# Binder design notes: the AlpA family regulator from *Pseudoxanthomonas*

Target, an AlpA family transcriptional regulator: MKSPLSATTAAHVREGERLLRLPQVLAIIPVSRTEWYRRLASGEAPQPVELGPRARAWRLSDVNDYLVRIAARDRSQVGAVTK

Starting design, a 72-residue minibinder: SIEAEIRSARNAAFRRTFLSALRIARASSSAAAKSKAKSMIDDFIENNEEDDEEEGEYPMVYVRLRRWIDSQ

The predicted pose of the binder on its target:
Amino acid sequence: MKSPLSATTAAHVREGERLLRLPQVLAIIPVSRTEWYRRLASGEAPQPVELGPRARAWRLSDVNDYLVRIAARDRSQVGAVTK
Amino acid sequence: SIEAEIRSARNAAFRRTFLSALRIARASSSAAAKSKAKSMIDDFIENNEEDDEEEGEYPMVYVRLRRWIDSQ
């Protein structure tokens, strides 16, 4: 018996099931829409969950993990500066 | 197929630009051809991003074509 995909509610959704639409993602990762799509294309940004043909969202946990990765990479990758 | 996705887009300038980029990248896998193809579609998206008040379909066609170009 399915119940409560009521669109509310953090109570039912495990932390990883919180889904963000693109404006919410960009509020967390303040890049332009175009830059976000470039990062999706290169494989740098986390892949969205497809909700439908014109609807997609990103897991909050994936967005946070990405932030941690780029922050850690920026800090520790400074040593690989020979580029 | 990515060509079919491009052809189904409603905007003619989008179709024209993205098909041209696809042809360039199909004709050569050189870094120069890939860079030119990517530059064409990057420029289109930058110049047209305000048309998209909801995500729309252009951004994901762009993502898929850019990935495909890099994979060639």

The structures and the effects on binding described here are all computed, best read as reasonable guesses from structure prediction and not as measurements.

## Helix 4 beside Tyr37 and Ala41

The first design put alanine in place of Tyr62 and tyrosine in place of Val63, both on the binder's helix 4. In the parent, here the starting design, Tyr62 lay against the target's Tyr37, and Val63 sat among the target's Tyr37, Leu40 and Ala41. One would expect this double variant to bind the target more weakly than the parent, which stayed in place. The new side chains could not be placed with confidence. The pair removed an aromatic ring at 62 and put a much bulkier residue at 63, and either change may have cost contact.

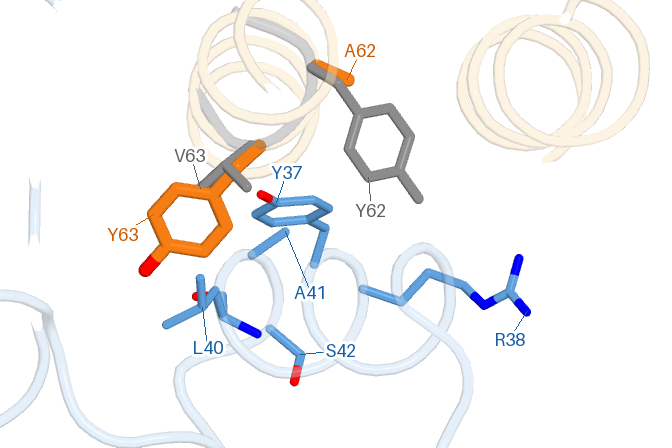
Close-up of tyrosine in place of Val63 and alanine in place of Tyr62, laid onto the earlier design's pose, with the old side chains gray, the new ones orange and the target's Tyr37, Arg38, Leu40, Ala41 and Ser42 blue. Dashes in these pictures mark polar contacts in a single prediction; the discussion ignores those that don't recur across predictions.

The next design changed two arginines further along helix 4, with glutamine in place of Arg66 and glutamate in place of Arg67. Arg66 had rested on the target's Arg38 and Ala41, and Arg67 on Ala41. The pair was predicted to be detrimental to binding relative to the parent, and neither edit was kept. The positions of the new side chains were uncertain. Both replacements are shorter than arginine and lack its positive charge, which may be why they fell short, though the pair does not show which one mattered.

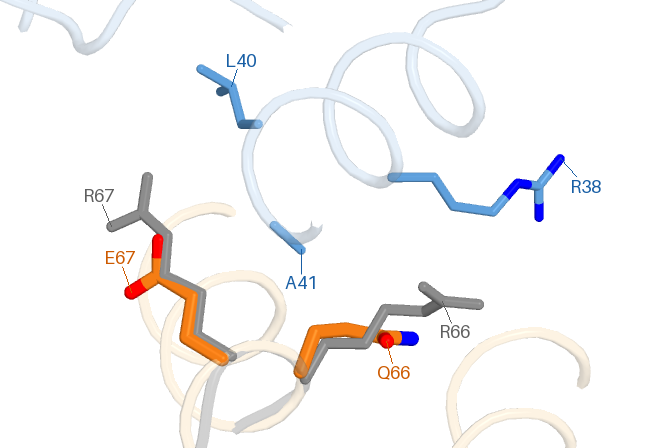
Close-up of glutamine in place of Arg66 and glutamate in place of Arg67, laid onto the earlier design's pose, with the target's Arg38, Leu40 and Ala41.

## Helix 1, and helix 3 near Thr34

Glutamine in place of Glu5 was an edit on helix 1, where the old residue had no lasting contact with the target. Set against the parent, the variant's computed binding was indistinguishable, and the parent was retained. No reliable placement emerged for the glutamine. A position this detached from the target probably has little influence on binding.

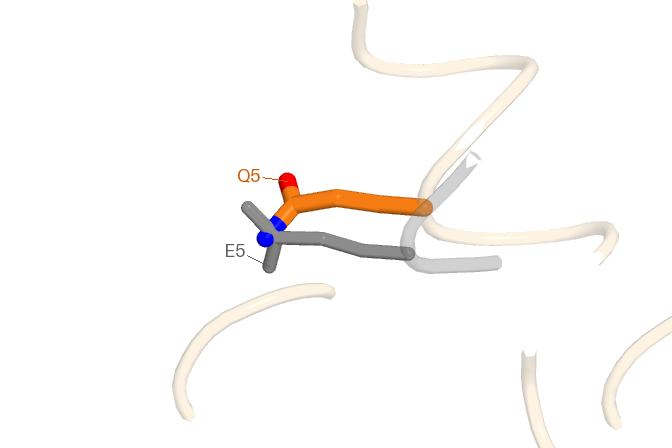
Close-up of glutamine in place of Glu5, with no target residue close enough to be drawn.

Two acidic residues on helix 3 were then exchanged for acidic residues of a different length: glutamate in place of Asp42 and aspartate in place of Glu46. Asp42 had made only marginal contact with the target's Arg38, while Glu46 lay against the target's Thr34. In terms of predicted binding, the double edit was neither a gain nor a loss, and the parent carried on unchanged. In the model, Glu42 formed a salt bridge with Arg38 and touched Thr34, and Asp46 made a hydrogen bond to Thr34. Both edits kept the negative charge, which may be why so little changed overall.

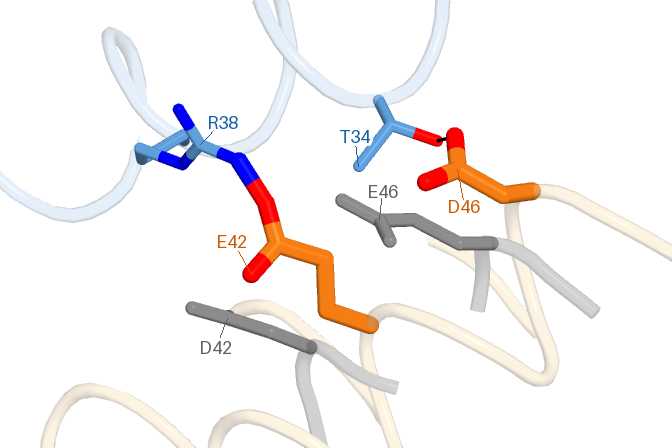
Close-up of aspartate in place of Glu46 and glutamate in place of Asp42, with the target's Thr34 and Arg38.

## Position 67 at Ala41, position 46 at Thr34

Phenylalanine in place of Arg67 was next tested alone. The arginine's contact was with the target's Ala41. One would expect the phenylalanine variant to bind more weakly than the parent, so Arg67 stayed. The ring had no dependable position in the model. Like the earlier glutamate, phenylalanine lacks arginine's positive charge and reach, which may be what this spot uses.

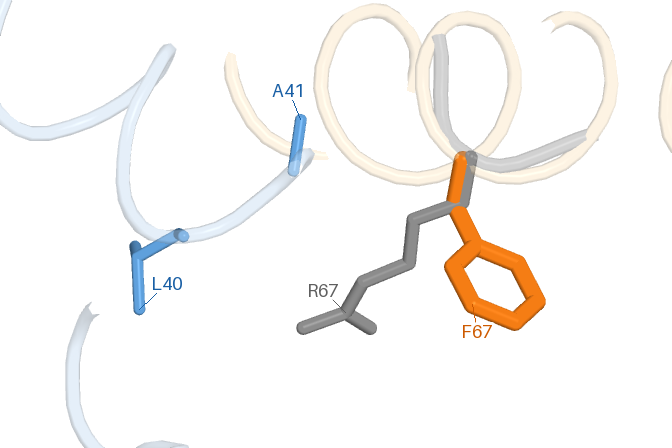
Close-up of phenylalanine in place of Arg67, laid onto the earlier design's pose, with the target's Leu40 and Ala41.

The same phenylalanine in place of Arg67 was then combined with aspartate in place of Glu46. As before, Arg67 met the target's Ala41 and Glu46 met its Thr34. The combination was likely detrimental to binding relative to the parent, which was kept. Neither new side chain was placed reliably. Since the phenylalanine had already scored poorly alone, it is the likelier source of the loss, though the aspartate was not tested by itself.

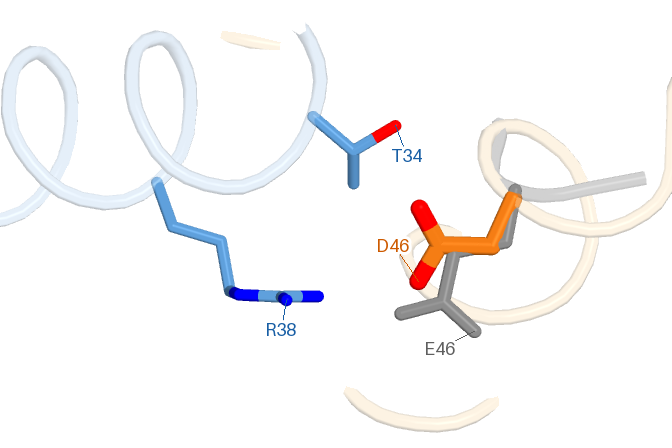
Close-up of aspartate in place of Glu46, laid onto the earlier design's pose, with the target's Thr34 and Arg38.

Threonine in place of Glu46 changed that position alone, again starting from a glutamate resting on the target's Thr34. Its modelled binding was indistinguishable from the parent's, and the edit was not carried forward. Thr46 formed a hydrogen bond to the target's Arg38, and elsewhere the binder's Glu55 gained a salt bridge with the target's Arg21. These new polar contacts may have offset the lost charge and the lost contact with Thr34.

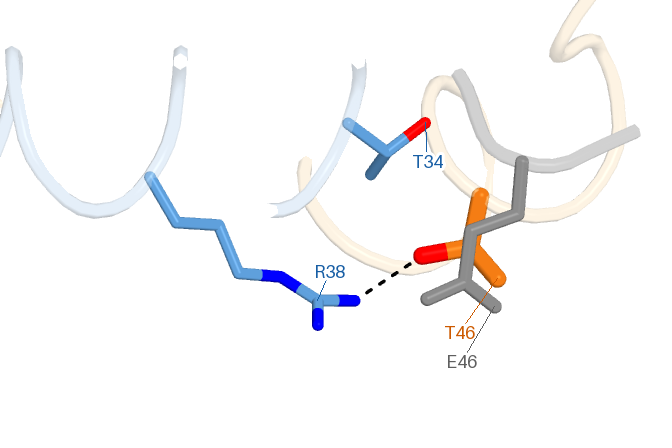
Close-up of threonine in place of Glu46, with the target's Thr34 and Arg38.

## Val63, Arg66 and the inner face of helix 3

Another double edit on helix 4 placed isoleucine at Val63 and lysine at Arg66. Val63 touched the target's Tyr37, Leu40 and Ala41, and Arg66 its Arg38 and Ala41. In terms of predicted binding, this was a step backward from the parent, and both original residues remained. The new contacts could not be resolved. Both edits were conservative, one slightly larger and one keeping the positive charge, so the contacts do not explain the loss or assign it to either.

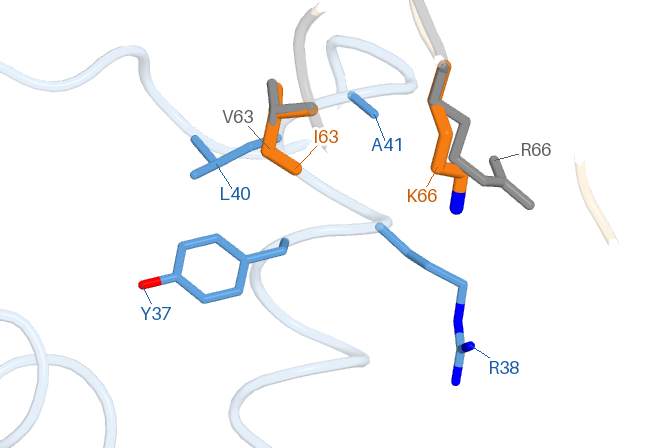
Close-up of isoleucine in place of Val63 and lysine in place of Arg66, laid onto the earlier design's pose, with the target's Tyr37, Arg38, Leu40 and Ala41.

Methionine in place of Val63 then tested that position on its own, against the same three target residues, Tyr37, Leu40 and Ala41. One would expect the methionine variant to bind more weakly than the parent, and valine was retained. The methionine's placement was not trustworthy. Every replacement tried here so far had been larger than valine, so limited space is a reasonable inference.

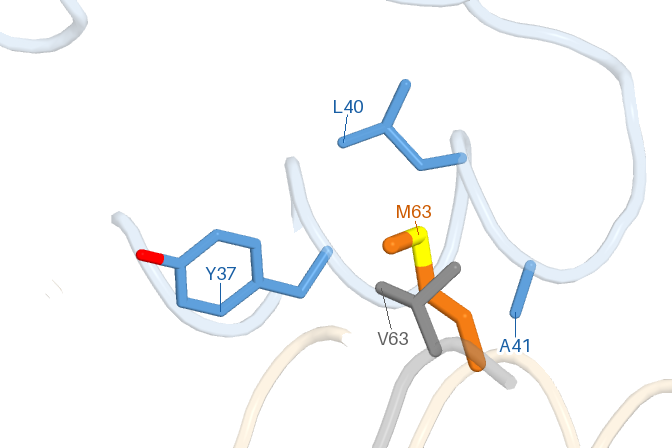
Close-up of methionine in place of Val63, with the target's Tyr37, Leu40 and Ala41.

Methionine in place of Ile41 was an edit on helix 3 at a residue with no settled contact with the target. It was predicted to be neutral for binding, and the parent did not change. The methionine made no settled contact either, which fits the flat result.

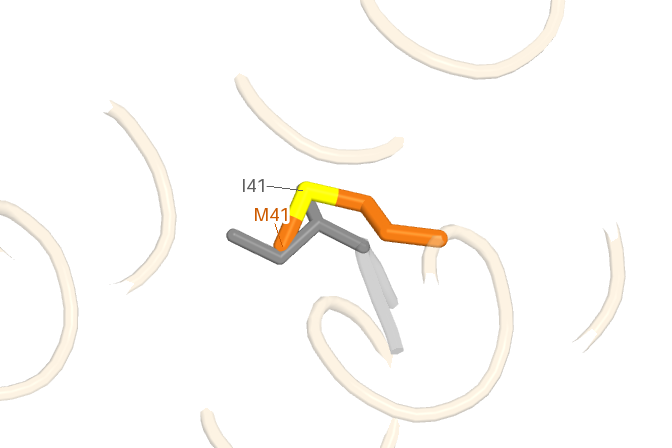
Close-up of methionine in place of Ile41, with no target residue close enough to be drawn.

## The start of helix 4 and the loop before it

Two edits near the start of helix 4 came together: alanine in place of Gly56 and methionine in place of Pro59. Gly56 had only grazed the target's Arg54 and Arg56, and Pro59 lay against its Tyr37. Set against the parent, the variant's predicted binding was far superior, and it became the new parent with both edits carried forward. Ala56 now touched the target's Arg54, Ala55 and Arg56, and Met59 reached its Tyr37, Leu40 and Trp58. The whole pose also shifted, and the binder's Ile45 gained contact with Tyr37 and a backbone hydrogen bond to Arg33. Methionine's longer nonpolar side chain plausibly helped, but the two edits cannot be separated.

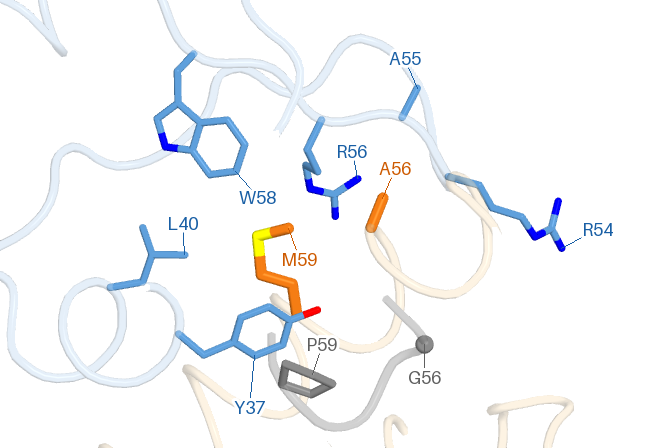
Close-up of methionine in place of Pro59 and alanine in place of Gly56, with the target's Tyr37, Leu40, Arg54, Ala55, Arg56 and Trp58.

Proline in place of Glu50 changed the loop between helices 3 and 4, where the glutamate had no stable target contact. In terms of predicted binding, it was an improvement over the parent, and proline was carried forward. Pro50 rested on the target's Arg33, and the binder's Glu55 gained contacts with Arg33 and Tyr37. The added contact is a likely contributor.

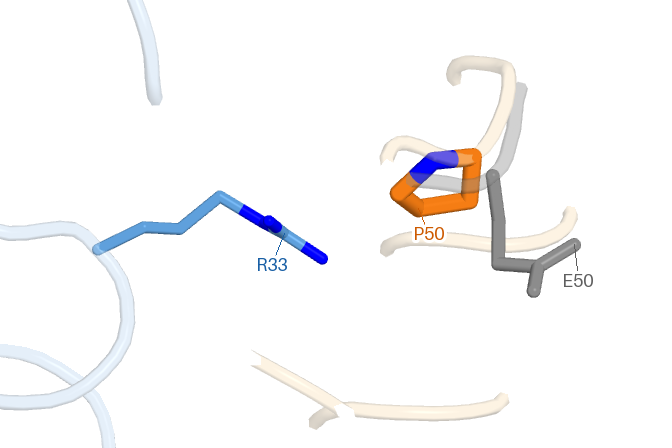
Close-up of proline in place of Glu50, with the target's Arg33.

## Position 59 and the turn of helix 3

The following design combined threonine in place of Glu49, in the loop, with tyrosine in place of Met59. Glu49 had made slight contact with the target's Arg33, while Met59 touched its Tyr37, Leu40 and Trp58. One would expect this variant to bind far more weakly than the parent, and neither edit was kept. Neither new side chain had a credible placement. Tyrosine is bulkier than methionine, and threonine gives up a negative charge near an arginine; either could have contributed.

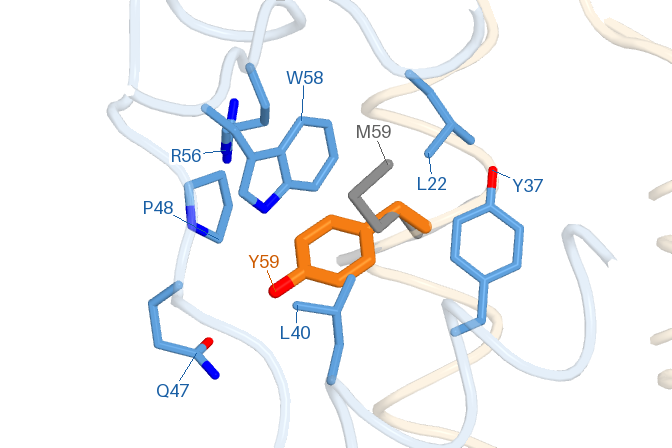
Close-up of tyrosine in place of Met59, with the target's Leu22, Tyr37, Leu40, Gln47, Pro48, Arg56 and Trp58.

On helix 3, tryptophan in place of Ile45 was paired with asparagine in place of Glu46. Ile45 touched the target's Thr34 and Tyr37 and made a backbone hydrogen bond to its Arg33; Glu46 made a backbone hydrogen bond to Thr34. The pair was predicted to be strongly detrimental relative to the parent, which was retained. Trp45 kept the bond to Arg33 and the contact with Tyr37 but lost Thr34, while Asn46 still hydrogen-bonded to Thr34. Elsewhere, Pro50 lost Arg33 and Glu55 lost Leu22. Tryptophan's bulk may have disturbed these neighbors, though asparagine's share is unknown.

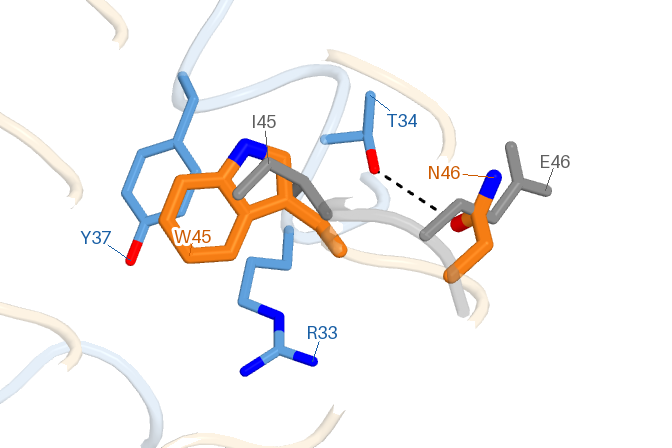
Close-up of tryptophan in place of Ile45 and asparagine in place of Glu46, with the target's Arg33, Thr34 and Tyr37.

## Along helix 4, from Arg21 to Arg38

Histidine in place of Tyr62 was a single edit at a residue that lay against the target's Tyr37 and Arg38. Its computed binding was inferior to the parent's, and tyrosine stayed. His62 kept Tyr37 but lost Arg38. Other contacts were traded as well, including the loss of a salt bridge between the binder's Asp52 and the target's Arg21. Histidine's smaller ring may simply have covered less of the target.

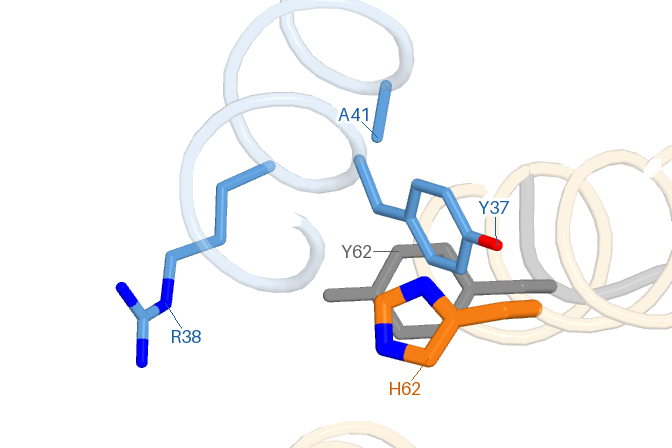
Close-up of histidine in place of Tyr62, with the target's Tyr37, Arg38 and Ala41.

Next came isoleucine in place of Asp52 together with glutamate in place of Met60. Asp52 held a salt bridge with the target's Arg21, and Met60 lay against its Arg56. In terms of predicted binding, the pair was an improvement over the parent, and both edits were carried forward. Ile52 kept only a light touch on Arg21, while Glu60 stayed on Arg56 and added a salt bridge to it. That new charge pairing may have outweighed the lost one, but isoleucine's own effect is not isolated.

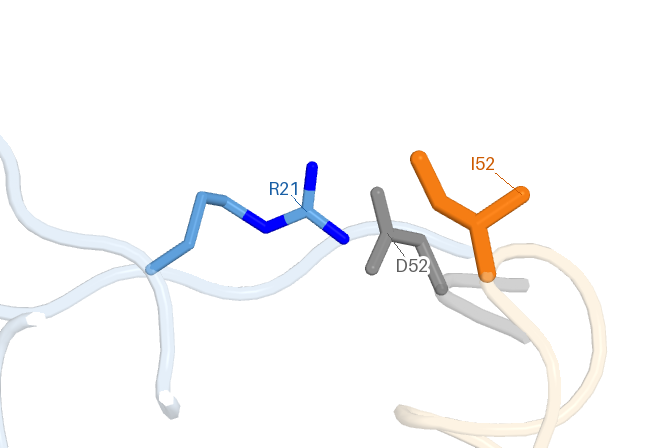
Close-up of isoleucine in place of Asp52, with the target's Arg21.

## Tyr58 and residues away from the contact surface

Glutamine in place of Glu54 was combined with threonine in place of Tyr58, both on helix 4. Glu54 had no consistent target contact, and Tyr58 only brushed the target's Tyr37. One would expect this variant to bind more weakly than the parent, so neither edit was kept. The direct contacts at both positions were essentially unchanged, but Pro50 lost its contact with the target's Arg33. The contacts alone offer no clear reason.

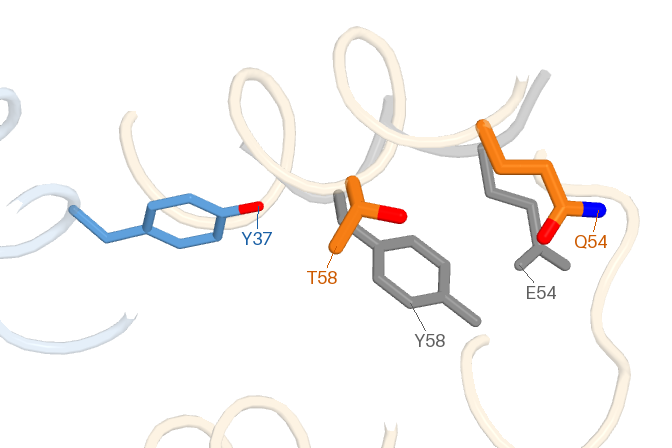
Close-up of threonine in place of Tyr58 and glutamine in place of Glu54, with the target's Tyr37.

Threonine in place of Tyr58 returned alongside glutamate in place of Asp43, a helix 3 residue without a firm target contact. Tyr58 still had its light touch on the target's Tyr37. This pair, too, was likely detrimental to binding relative to the parent, which was kept. Thr58 again made the same light touch and Glu43 made no firm contact, while Ile45 lost Arg33. Threonine at 58 was common to both weaker pairs, so losing the larger aromatic residue is a suspect, not a proven cause.

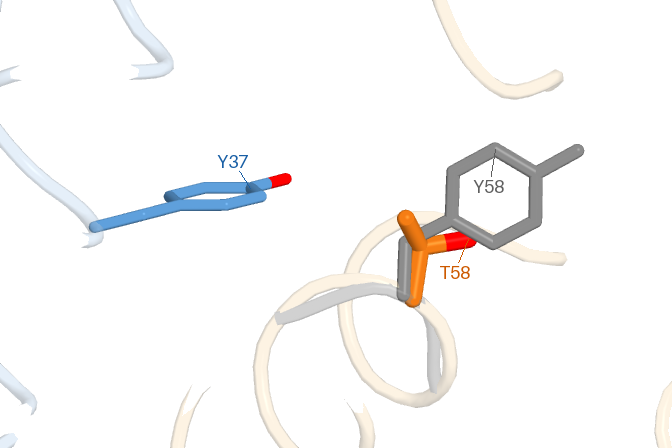
Close-up of threonine in place of Tyr58, with the target's Tyr37.

## Asp42 and Pro50, facing Thr34 and Arg33

Glycine in place of Asp42, on helix 3, was joined by leucine in place of Pro50, in the loop. Asp42 touched the target's Thr34 and held a salt bridge with its Arg38, while Pro50 rested on Arg33. The variant's predicted binding was far inferior to the parent's, and both residues stayed. Neither replacement had a clear position. Glycine has no side chain with which to pair with Arg38, a plausible part of the loss, but leucine's part cannot be separated.

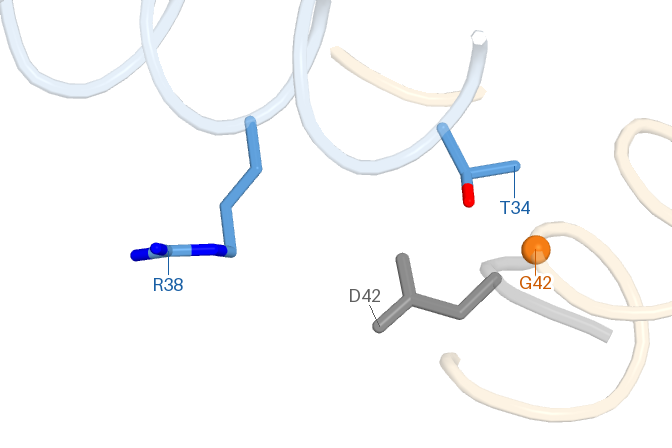
Close-up of glycine in place of Asp42, with the target's Thr34 and Arg38.

## The overall best design

The best design was therefore the parent that already carried alanine at 56, methionine at 59, proline at 50, isoleucine at 52 and glutamate at 60. It was predicted to bind far better than the starting design, with a confidently modelled interface.

Best design: SIEAEIRSARNAAFRRTFLSALRIARASSSAAAKSKAKSMIDDFIENNEPDIEEEAEYMEVYVRLRRWIDSQ

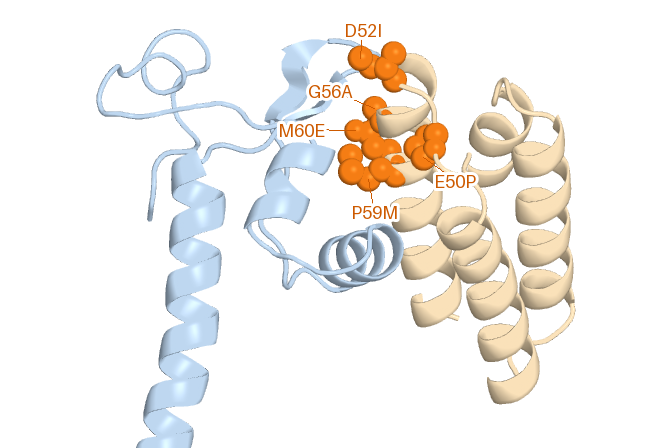
The whole final complex, with the target pale blue, the binder pale orange and the side chains that differ from the starting design shown as orange spheres.

## What this target wants from a binder

The predictions favor a nonpolar center on the target's Tyr37, Leu40, Ala41 and Trp58, edged by acidic groups facing its arginines. At the center, valine at binder position 63 is the best-supported choice: methionine alone was weaker, as were the pairs containing isoleucine or tyrosine. Position 62 favors tyrosine over histidine. Methionine suits 59, although it arrived with Ala56, and tyrosine there appeared only in a poor pair. Isoleucine at 45 looks worth keeping, with the case against tryptophan also resting on a pair.

Around that center, Arg67 is worth preserving, since phenylalanine alone was weaker; in the final model its side chain hydrogen-bonds to the backbone of the target's Leu40 and Ala41. Arg66 is less certain, having been changed only in pairs, and it sits close to the like-charged Arg38. An acidic residue at 42 can pair with Arg38, and Glu60 can pair with Arg56. Position 46 is more forgiving, as threonine was neutral there. In the loop, proline at 50 was favored over glutamate on its own.

The predictions advise against adding bulk at 63, removing the arginine at 67 or shrinking the aromatic residue at 62. They also urge caution about removing the acid at 42 or the tyrosine at 58, where the evidence comes only from combined edits. Changes at residues 5 and 41, away from the target, are expected to matter little.